The binder covers a mostly helical face of an archaeal HEPN domain-containing protein, where leucine, phenylalanine and methionine side chains lie among lysines and other polar residues. It is a minibinder of 70 residues.

Target sequence: MKQNIDNLNKSYDLCISSGNIKEKNEIDIELIKSLKKVAEKGLEFIKERSKNIPKESSDWTFVFRDYYESLRGLIEAFLLFDKIEADSHKCKNAYICFNHKELELDWNFLETIRLKRNSINYRGQLLDYKDWNMFKLGFELHINKLTKTIEKRLEDMF

Starting binder sequence: SLNFSLEDFVEVLDDEDYDDLVEELREEYGDAFADRFAAIADKRTKYRILFRYFKLRMYFYFYFFLRDNQ

Modelled complex:
């Protein structure tokens, strides 16, 4: 099955016009801290567990899913600084890439992993090490950037 | 395109990922190229080569396998 990534500007416009991006009244700092902590704990857990996964194993599928969930949680935490909640993962990706170009996040990467996660969850796709390895460094780059930025913003507020 | 810096890349690149990228260079460009890479004394030069390869790999993945319905 071929995967298709929509244009960022069109995706963002649709998210806005459909009401999928919602404003909140205040910045929930404790929720930001909690989402960041859960993402970091999830990464610690899966990195430790992955040390013993054979390269031909389909267990790399779960490494992908856990990295994806941690990155999504960090994106969600970041959006709370803007007092934003988005209804879908696609709209979270569109918002942060469109409104926060200074982060230098990659729309194509974020949408690729979203589509891959859908293939895993809804079509039963399994990944081996070679499949996972295609994404690992992209995940690490995005996670590191978001973690650092969230830390800096939290420091600046205190 | 990936706009991350070399410093961002080096920060996230652990030893296993380093070794995997080096093995990919051997598979893609052959033993002679990989042996010349291994002989490079300057570590920063080695990181720049791996970073350029990583970006090229991601560019081709996006360009050929995901934009098919444009």
């Amino acid at each position: 099955m071929k995967q298709n990534i929509d244009n960022l500007n069109k995706s963002y416009d649709l998210c806005i016009s459909s009401g999928n991006i919602k404003e909140k009244n205040e910045i929930d700092i404790e929720l930001i801290k909690s989402l960041k902590k859960v993402a970091e704990k999830g990464l610690e857990f899966i990195k430790e567990r992955s040390k013993n996964i054979p390269k031909e194993s389909s267990d790399w599928t779960f490494v992908f899913r856990d990295y994806y969930e941690s990155l999504r949680g960090l994106i969600e935490a970041f959006l709370l600084f803007d007092k934003i909640e988005a209804d879908s993962h696609k709209c979270k990706n569109a918002y942060i890439c469109f409104n926060h170009k200074e982060l230098e996040l990659d729309w194509n990467f974020l949408e690729t992993i979203r589509l891959k996660r859908n293939s895993i969850n809804y079509r039963g796709q399994l990944l081996d090490y070679k499949d996972w390895n295609m994404f690992k460094l992209g995940f690490e780059l995005h996670i590191n950037k978001l973690t650092k930025t969230i830390e800096k913003r939290l420091e600046d507020m205190f | 395109s990936l706009n991350f810096s070399l410093e961002d890349f080096v920060e996230v690149l652990d030893d296993e990922d380093y070794d995997d990228l080096v093995e990919e260079l051997r598979e893609e460009y052959g033993d002679a190229f990989a042996d010349r890479f291994a002989a490079i004394a300057d570590k920063r030069t080695k990181y720049r080569i791996l970073f350029r390869y990583f970006k090229l790999r991601m560019y081709f993945y996006f360009y050929f396998f995901l934009r098919d319905n444009q």

All structures and binding outcomes here are a model's predictions, not measurements. Each mutant is compared with its parent, the best design so far, and substitutions always refer to the binder.

## D17S

Binder D17, in helix 2, lies against target K136 and L137 and forms a salt bridge with the lysine. With serine here, the mutant is predicted to bind more tightly and becomes the parent. S17 hydrogen-bonds to K136 and still touches L137, while binder E16 takes up a salt bridge to K136. A small neutral residue may sit more comfortably beside the leucine, with a neighbor supplying the charge.

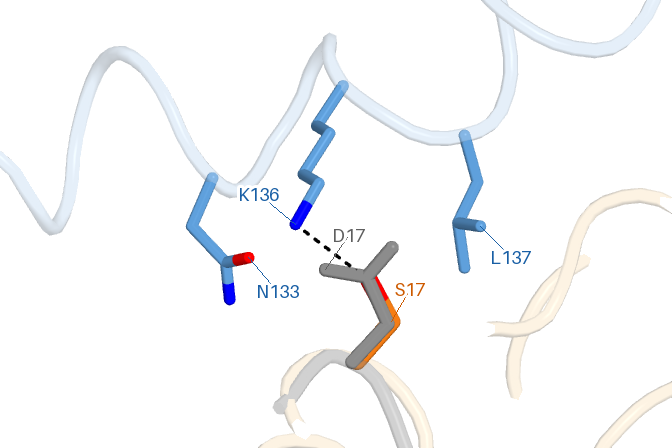
D17S is shown with the old side chain in gray, the new one in orange, and target N133, K136 and L137 in blue. These views use one predicted model apiece and draw its polar contacts as dashes; some don't hold up in repeat predictions, and the text doesn't count them.

## E24L

Farther along helix 2, binder E24 hydrogen-bonds to target N133. Leucine leaves predicted affinity about the same, and the parent stays. L24 only grazes N133, which suggests that the hydrogen bond contributes little.

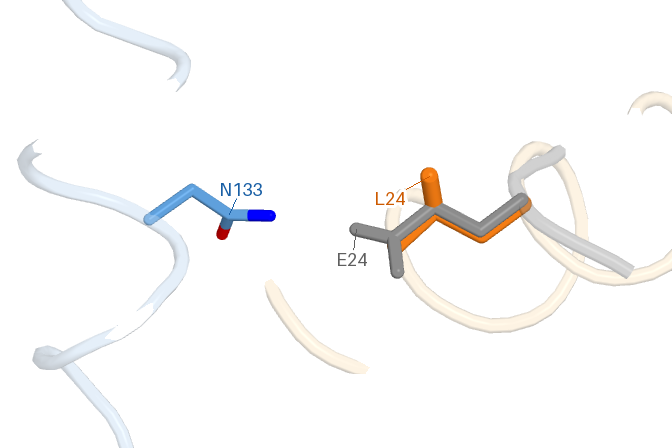
E24L is shown beside target N133.

## E24K

Lysine reverses the charge of the same glutamate, the partner of target N133. This mutant is predicted to bind more weakly and is dropped. K24 finds no lasting partner, and binder F65 loses contact with target T112. Since leucine gives up the hydrogen bond harmlessly, the likelier problem is positive charge near a lysine-bearing surface.

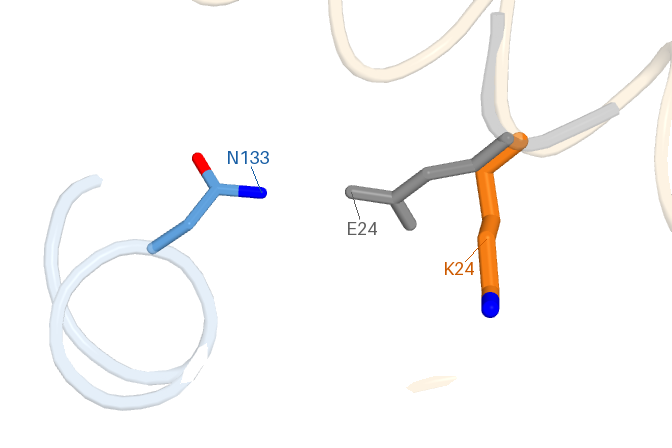
E24K is shown beside target N133.

## Y61E

Binder Y61, in helix 4, rests on target T112, M134 and F135. With glutamate, predicted affinity decreases, so tyrosine stays. E61 reaches only M134, and binder L2 and F62 lose a backbone hydrogen bond to target D106 and contact with target N108, respectively. A carboxylate is probably a poor replacement for a ring on this largely nonpolar patch.

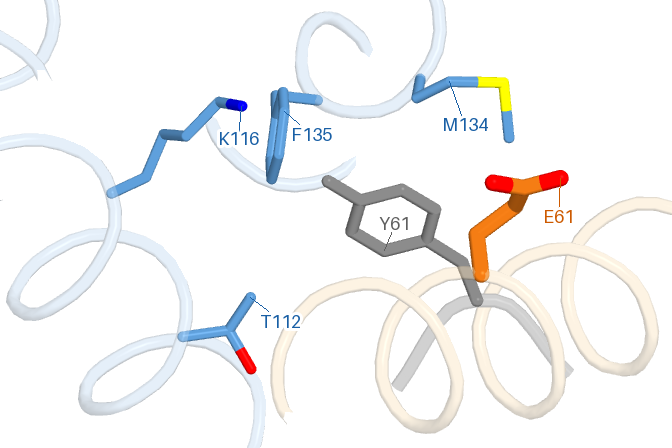
Y61E is shown with target T112, K116, M134 and F135.

## F65Y

Binder F65, a turn farther along helix 4, contacts target T112, L115 and K116. Adding a hydroxyl is predicted to stabilize the complex, and F65Y is carried forward. Y65 keeps the same partners, while binder L66 gains target E111 and binder M58 loses target F109. The hydroxyl may suit the partly polar surroundings, but the contacts do not clearly explain the gain.

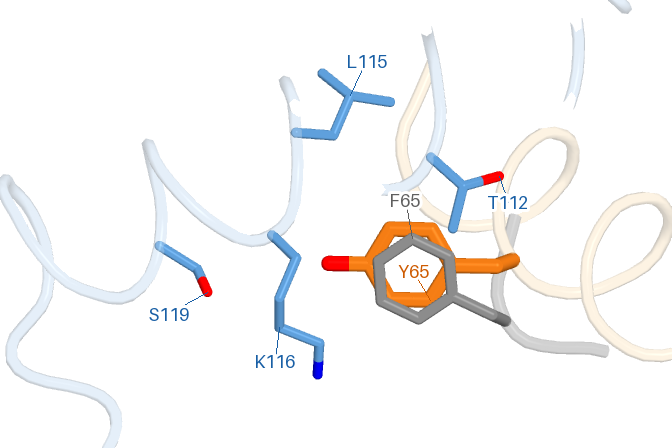
F65Y is shown with target T112, L115, K116 and S119.

## R57D

Binder R57, in helix 4, leans on target M134. The aspartate mutant is far inferior by the score and is discarded. D57 has no persistent target contact, and binder F4, M58 and Y61 lose target L105, M134 and T112, respectively. Aspartate probably cannot replace the packing of arginine's long chain, though the reversed charge may also matter.

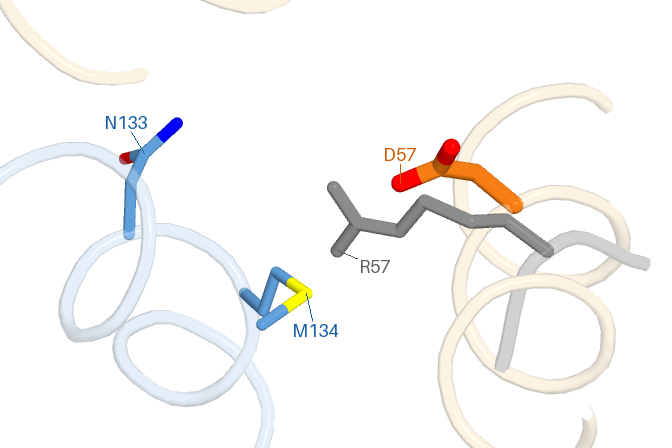
R57D is shown with target N133 and M134.

## Y61I

Isoleucine replaces the binder ring that spans target T112, M134 and F135. The mutant is less likely to bind, by the model, and is not kept. I61 retains M134 and F135 but not T112, and binder L66 loses target N108 and E111. Nonpolar character alone appears insufficient without the ring's reach.

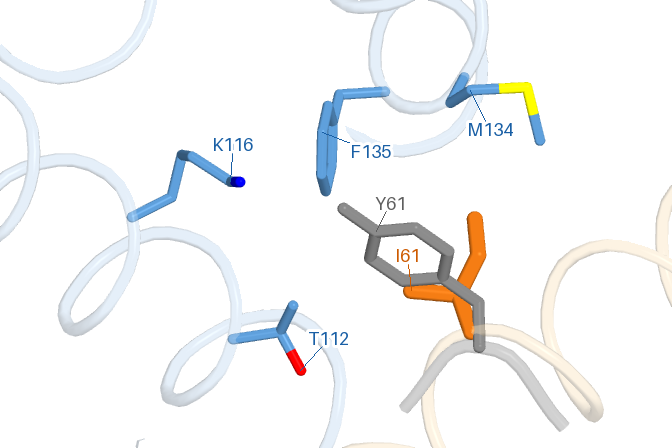
Y61I is shown with target T112, K116, M134 and F135.

## Y61Q

Glutamine puts a neutral amide where binder Y61 meets target T112, M134 and F135. The substitution is predicted to destabilize the complex, and the parent stands. Q61 touches M134 and hydrogen-bonds to its backbone, but misses the other two residues. Charged, aliphatic and neutral polar replacements all fall short, which points to a need for a broad aromatic surface.

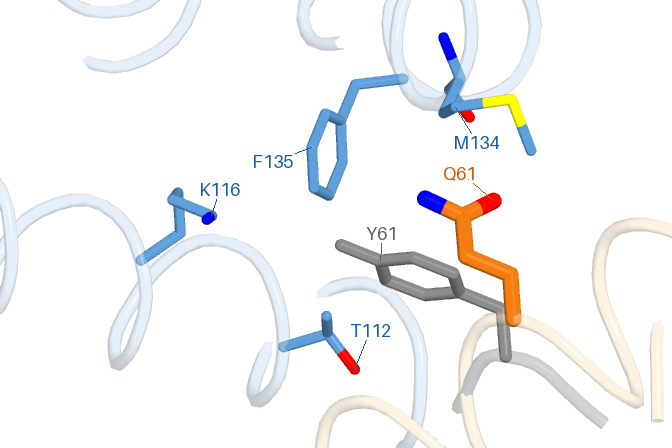
Y61Q is shown with target T112, K116, M134 and F135.

## S17W

Binder S17 hydrogen-bonds to target K136 and touches target L137. With tryptophan, predicted affinity decreases sharply, so serine remains. W17 lies against target K136, L137 and E140, but the hydrogen bond is gone. Binder F4 also loses target L105, and binder D8 loses its salt bridge to target K145. The bulky ring probably makes its local contacts at the expense of the wider fit.

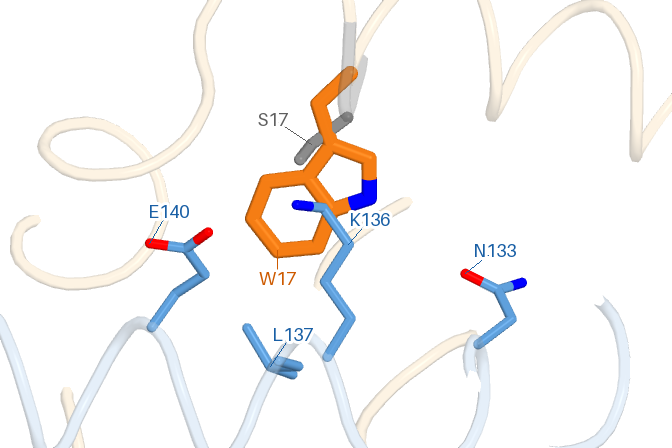
S17W is shown with target N133, K136, L137 and E140, with the old binder overlaid on the new pose.

## F9D

Binder F9, in helix 1, only brushes target L137 and L141. The aspartate mutant is far less likely to bind, by the model, and is set aside. It cannot be placed reliably on the target, so its contacts are unknown. F9 may support the binder's own fold, or a charge may be poorly tolerated so near the target's leucines.

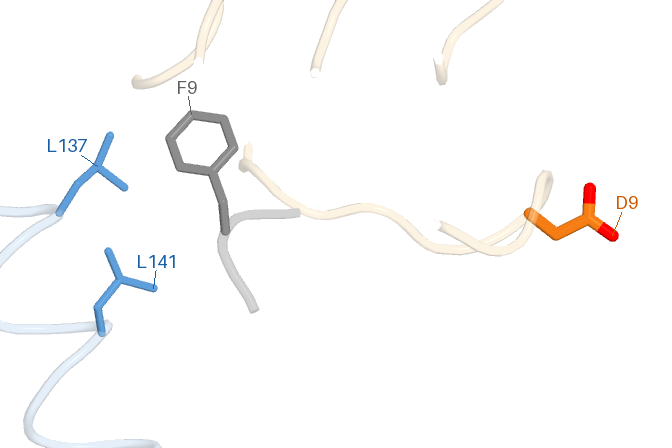
F9D is shown with target L137 and L141, with the mutant overlaid on the parent's pose.

## E24R/F62G

Binder E24 hydrogen-bonds to target N133, while binder F62, in helix 4, covers target N108, F109 and T112. The double mutant is predicted to bind much more weakly and is dropped. The binder shifts, with R24 just skimming target K130, N133 and M134, and G62 holding no stable contact. Binder M58, Y65 and L66 lose contacts too. Glycine removes a ring and may loosen the helix, while arginine adds positive charge as E24K does, so either could contribute.

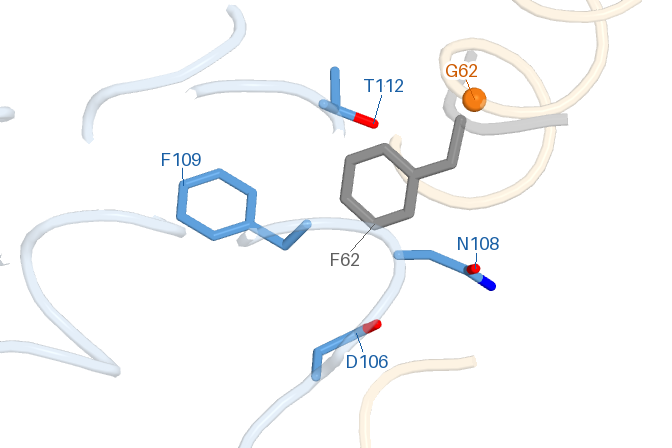
F62G is shown with target D106, N108, F109 and T112.

## L13Y

Binder L13, in the loop after helix 1, sits against target L137. Tyrosine is predicted to destabilize the complex greatly, and leucine is retained. Y13 makes no sustained target contact, and binder L66 loses target N108 and E111, although binder F9 and M58 gain target L137 and F109, respectively. The larger, more polar ring probably does not fit the leucine's space.

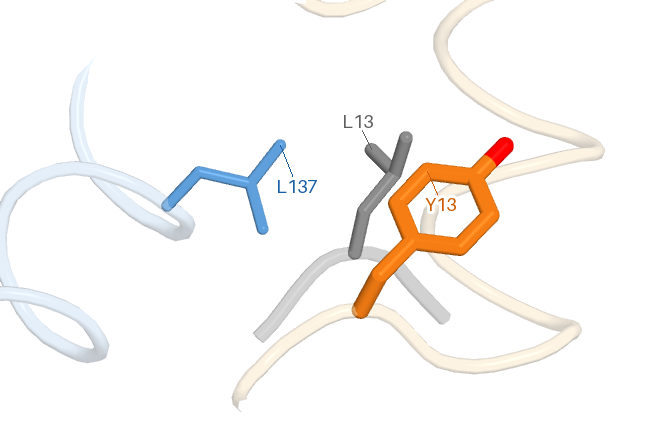
L13Y is shown beside target L137.

## Y61D/L66F

In helix 4, binder Y61 contacts target T112, M134 and F135, and binder L66 contacts target N108 and E111. By the score, this mutant is far inferior, and neither substitution is kept. D61 retains only M134, while F66 turns to target Q3, T112 and L115. Binder Y65 gains a hydrogen bond to target K116, but binder L2 loses its backbone bond to target D106. The other position 61 mutants make Y61D a plausible cause, though the effect of L66F cannot be separated.

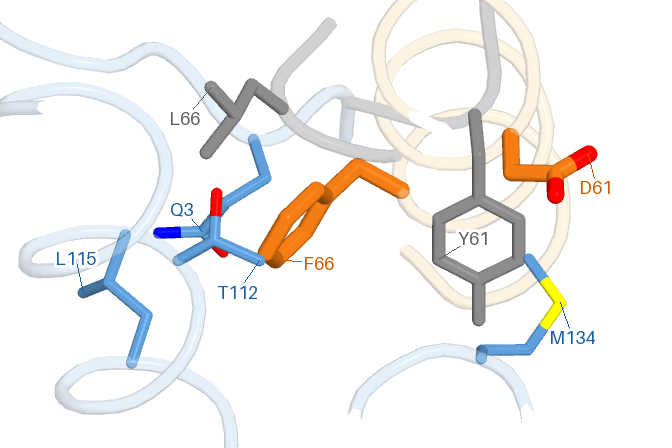
Y61D/L66F is shown with target Q3, T112, L115 and M134, with the old binder overlaid on the new pose.

## S1M/L2R

In the binder's N-terminal loop, S1 lightly touches target D106 and N108, and L2 rests on D106 and makes a backbone hydrogen bond to it. Predicted affinity increases with this pair, and both substitutions enter the parent. Binder M1 now makes the backbone bond to D106 and nestles against target F109, G138 and H142, while binder R2 has no regular target partner. Methionine's flexible, nonpolar chain plausibly fills unused surface, but neither substitution is tested alone.

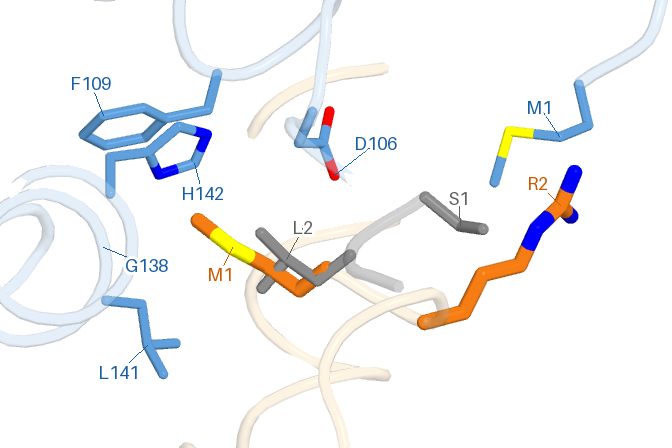
S1M/L2R is shown with target M1, D106, F109, G138, L141 and H142, with the old binder overlaid on the new pose.

## E11Q

Binder E11, in helix 1, hydrogen-bonds to target N144 and forms a salt bridge with target K148. The glutamine mutant is about equal by the score, so the parent is unchanged. Q11 hydrogen-bonds to both residues, suggesting that a neutral polar group serves as well as a charge.

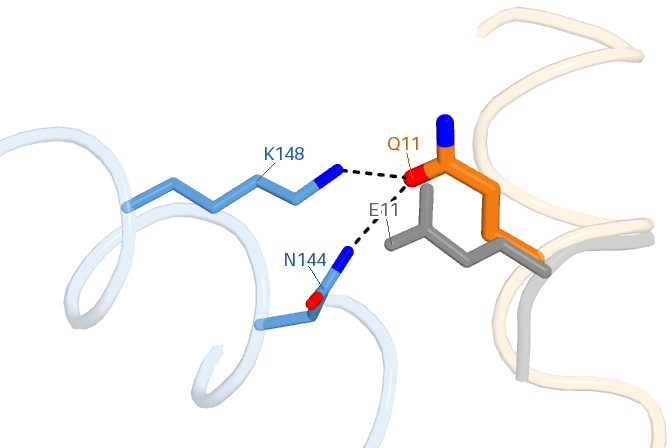
E11Q is shown with target N144 and K148.

## M1S/D20E

Binder M1 contacts target D106, F109, G138 and H142. Binder D20, in helix 2, hydrogen-bonds to target Y129 and touches target N133. The mutant is predicted to bind more weakly and is not carried forward. Binder S1 loses the methionine's contacts, while E20 keeps both partners and adds a salt bridge to target K55. Lost N-terminal packing may outweigh the new charge pair, although the two effects are not isolated.

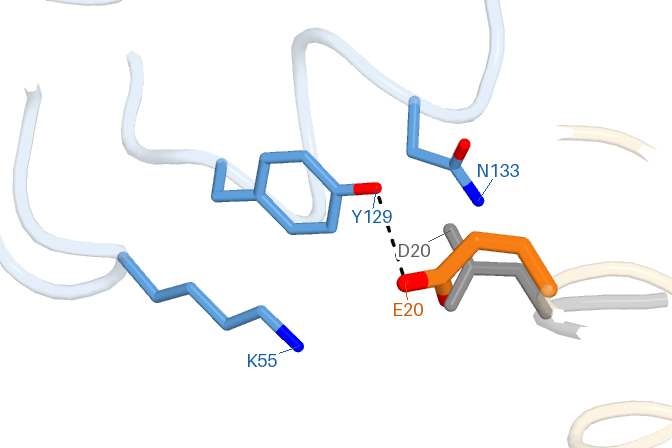
D20E is shown with target K55, Y129 and N133.

## D20S

Serine shortens and neutralizes binder D20, the partner of target Y129 and N133. Predicted affinity is essentially unchanged, and aspartate stays. S20 hydrogen-bonds to N133 instead of Y129, apparently an even exchange.

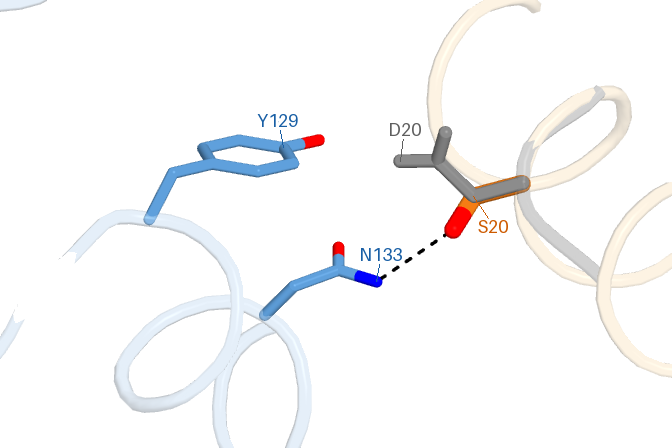
D20S is shown with target Y129 and N133.

## The resulting design

The best design carries S1M/L2R/D17S/F65Y. It is predicted to bind far more tightly than the starting binder, and its interface is modelled with confidence.

Final binder sequence: MRNFSLEDFVEVLDDESYDDLVEELREEYGDAFADRFAAIADKRTKYRILFRYFKLRMYFYFYFYLRDNQ

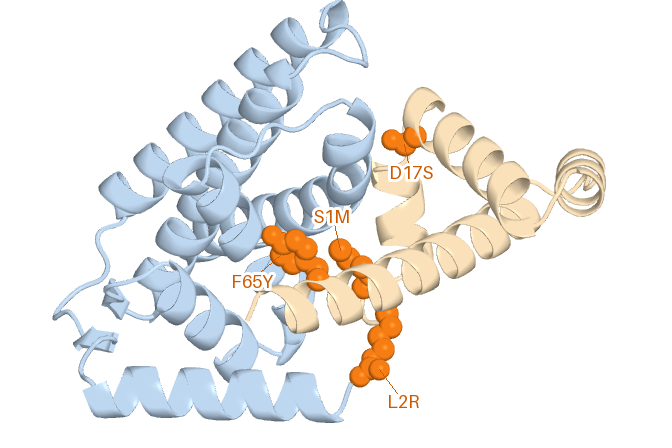
The whole final complex is shown with the target in pale blue, the binder in pale orange, and side chains that differ from the start as orange spheres.

## What this target wants from a binder

The predictions favor well-fitted nonpolar packing in two areas. In one, binder helix 4 covers the target face that includes F109, T112, L115, M134 and F135. It does best with the long arginine at 57, an aromatic ring at 61, tyrosine at 65 and probably phenylalanine at 62. In the other, binder F4, V12, L13 and F54 cover target L137 and L141, with binder F9 close by, though only positions 9 and 13 are tested. An N-terminal methionine reaching target F109, G138 and H142 is favored when introduced with R2.

Among the polar contacts, the model prefers a small hydrogen-bonding residue at binder position 17, with acidic neighbors pairing with target K136. Binder positions 11, 20 and 24 are more forgiving, accepting glutamine, serine and leucine, respectively.

The predictions disfavor acidic residues at binder positions 9, 57 and 61, bulky rings at 13 and 17, and positive charge at 24. They also caution against trading established packing for an extra hydrogen bond or salt bridge.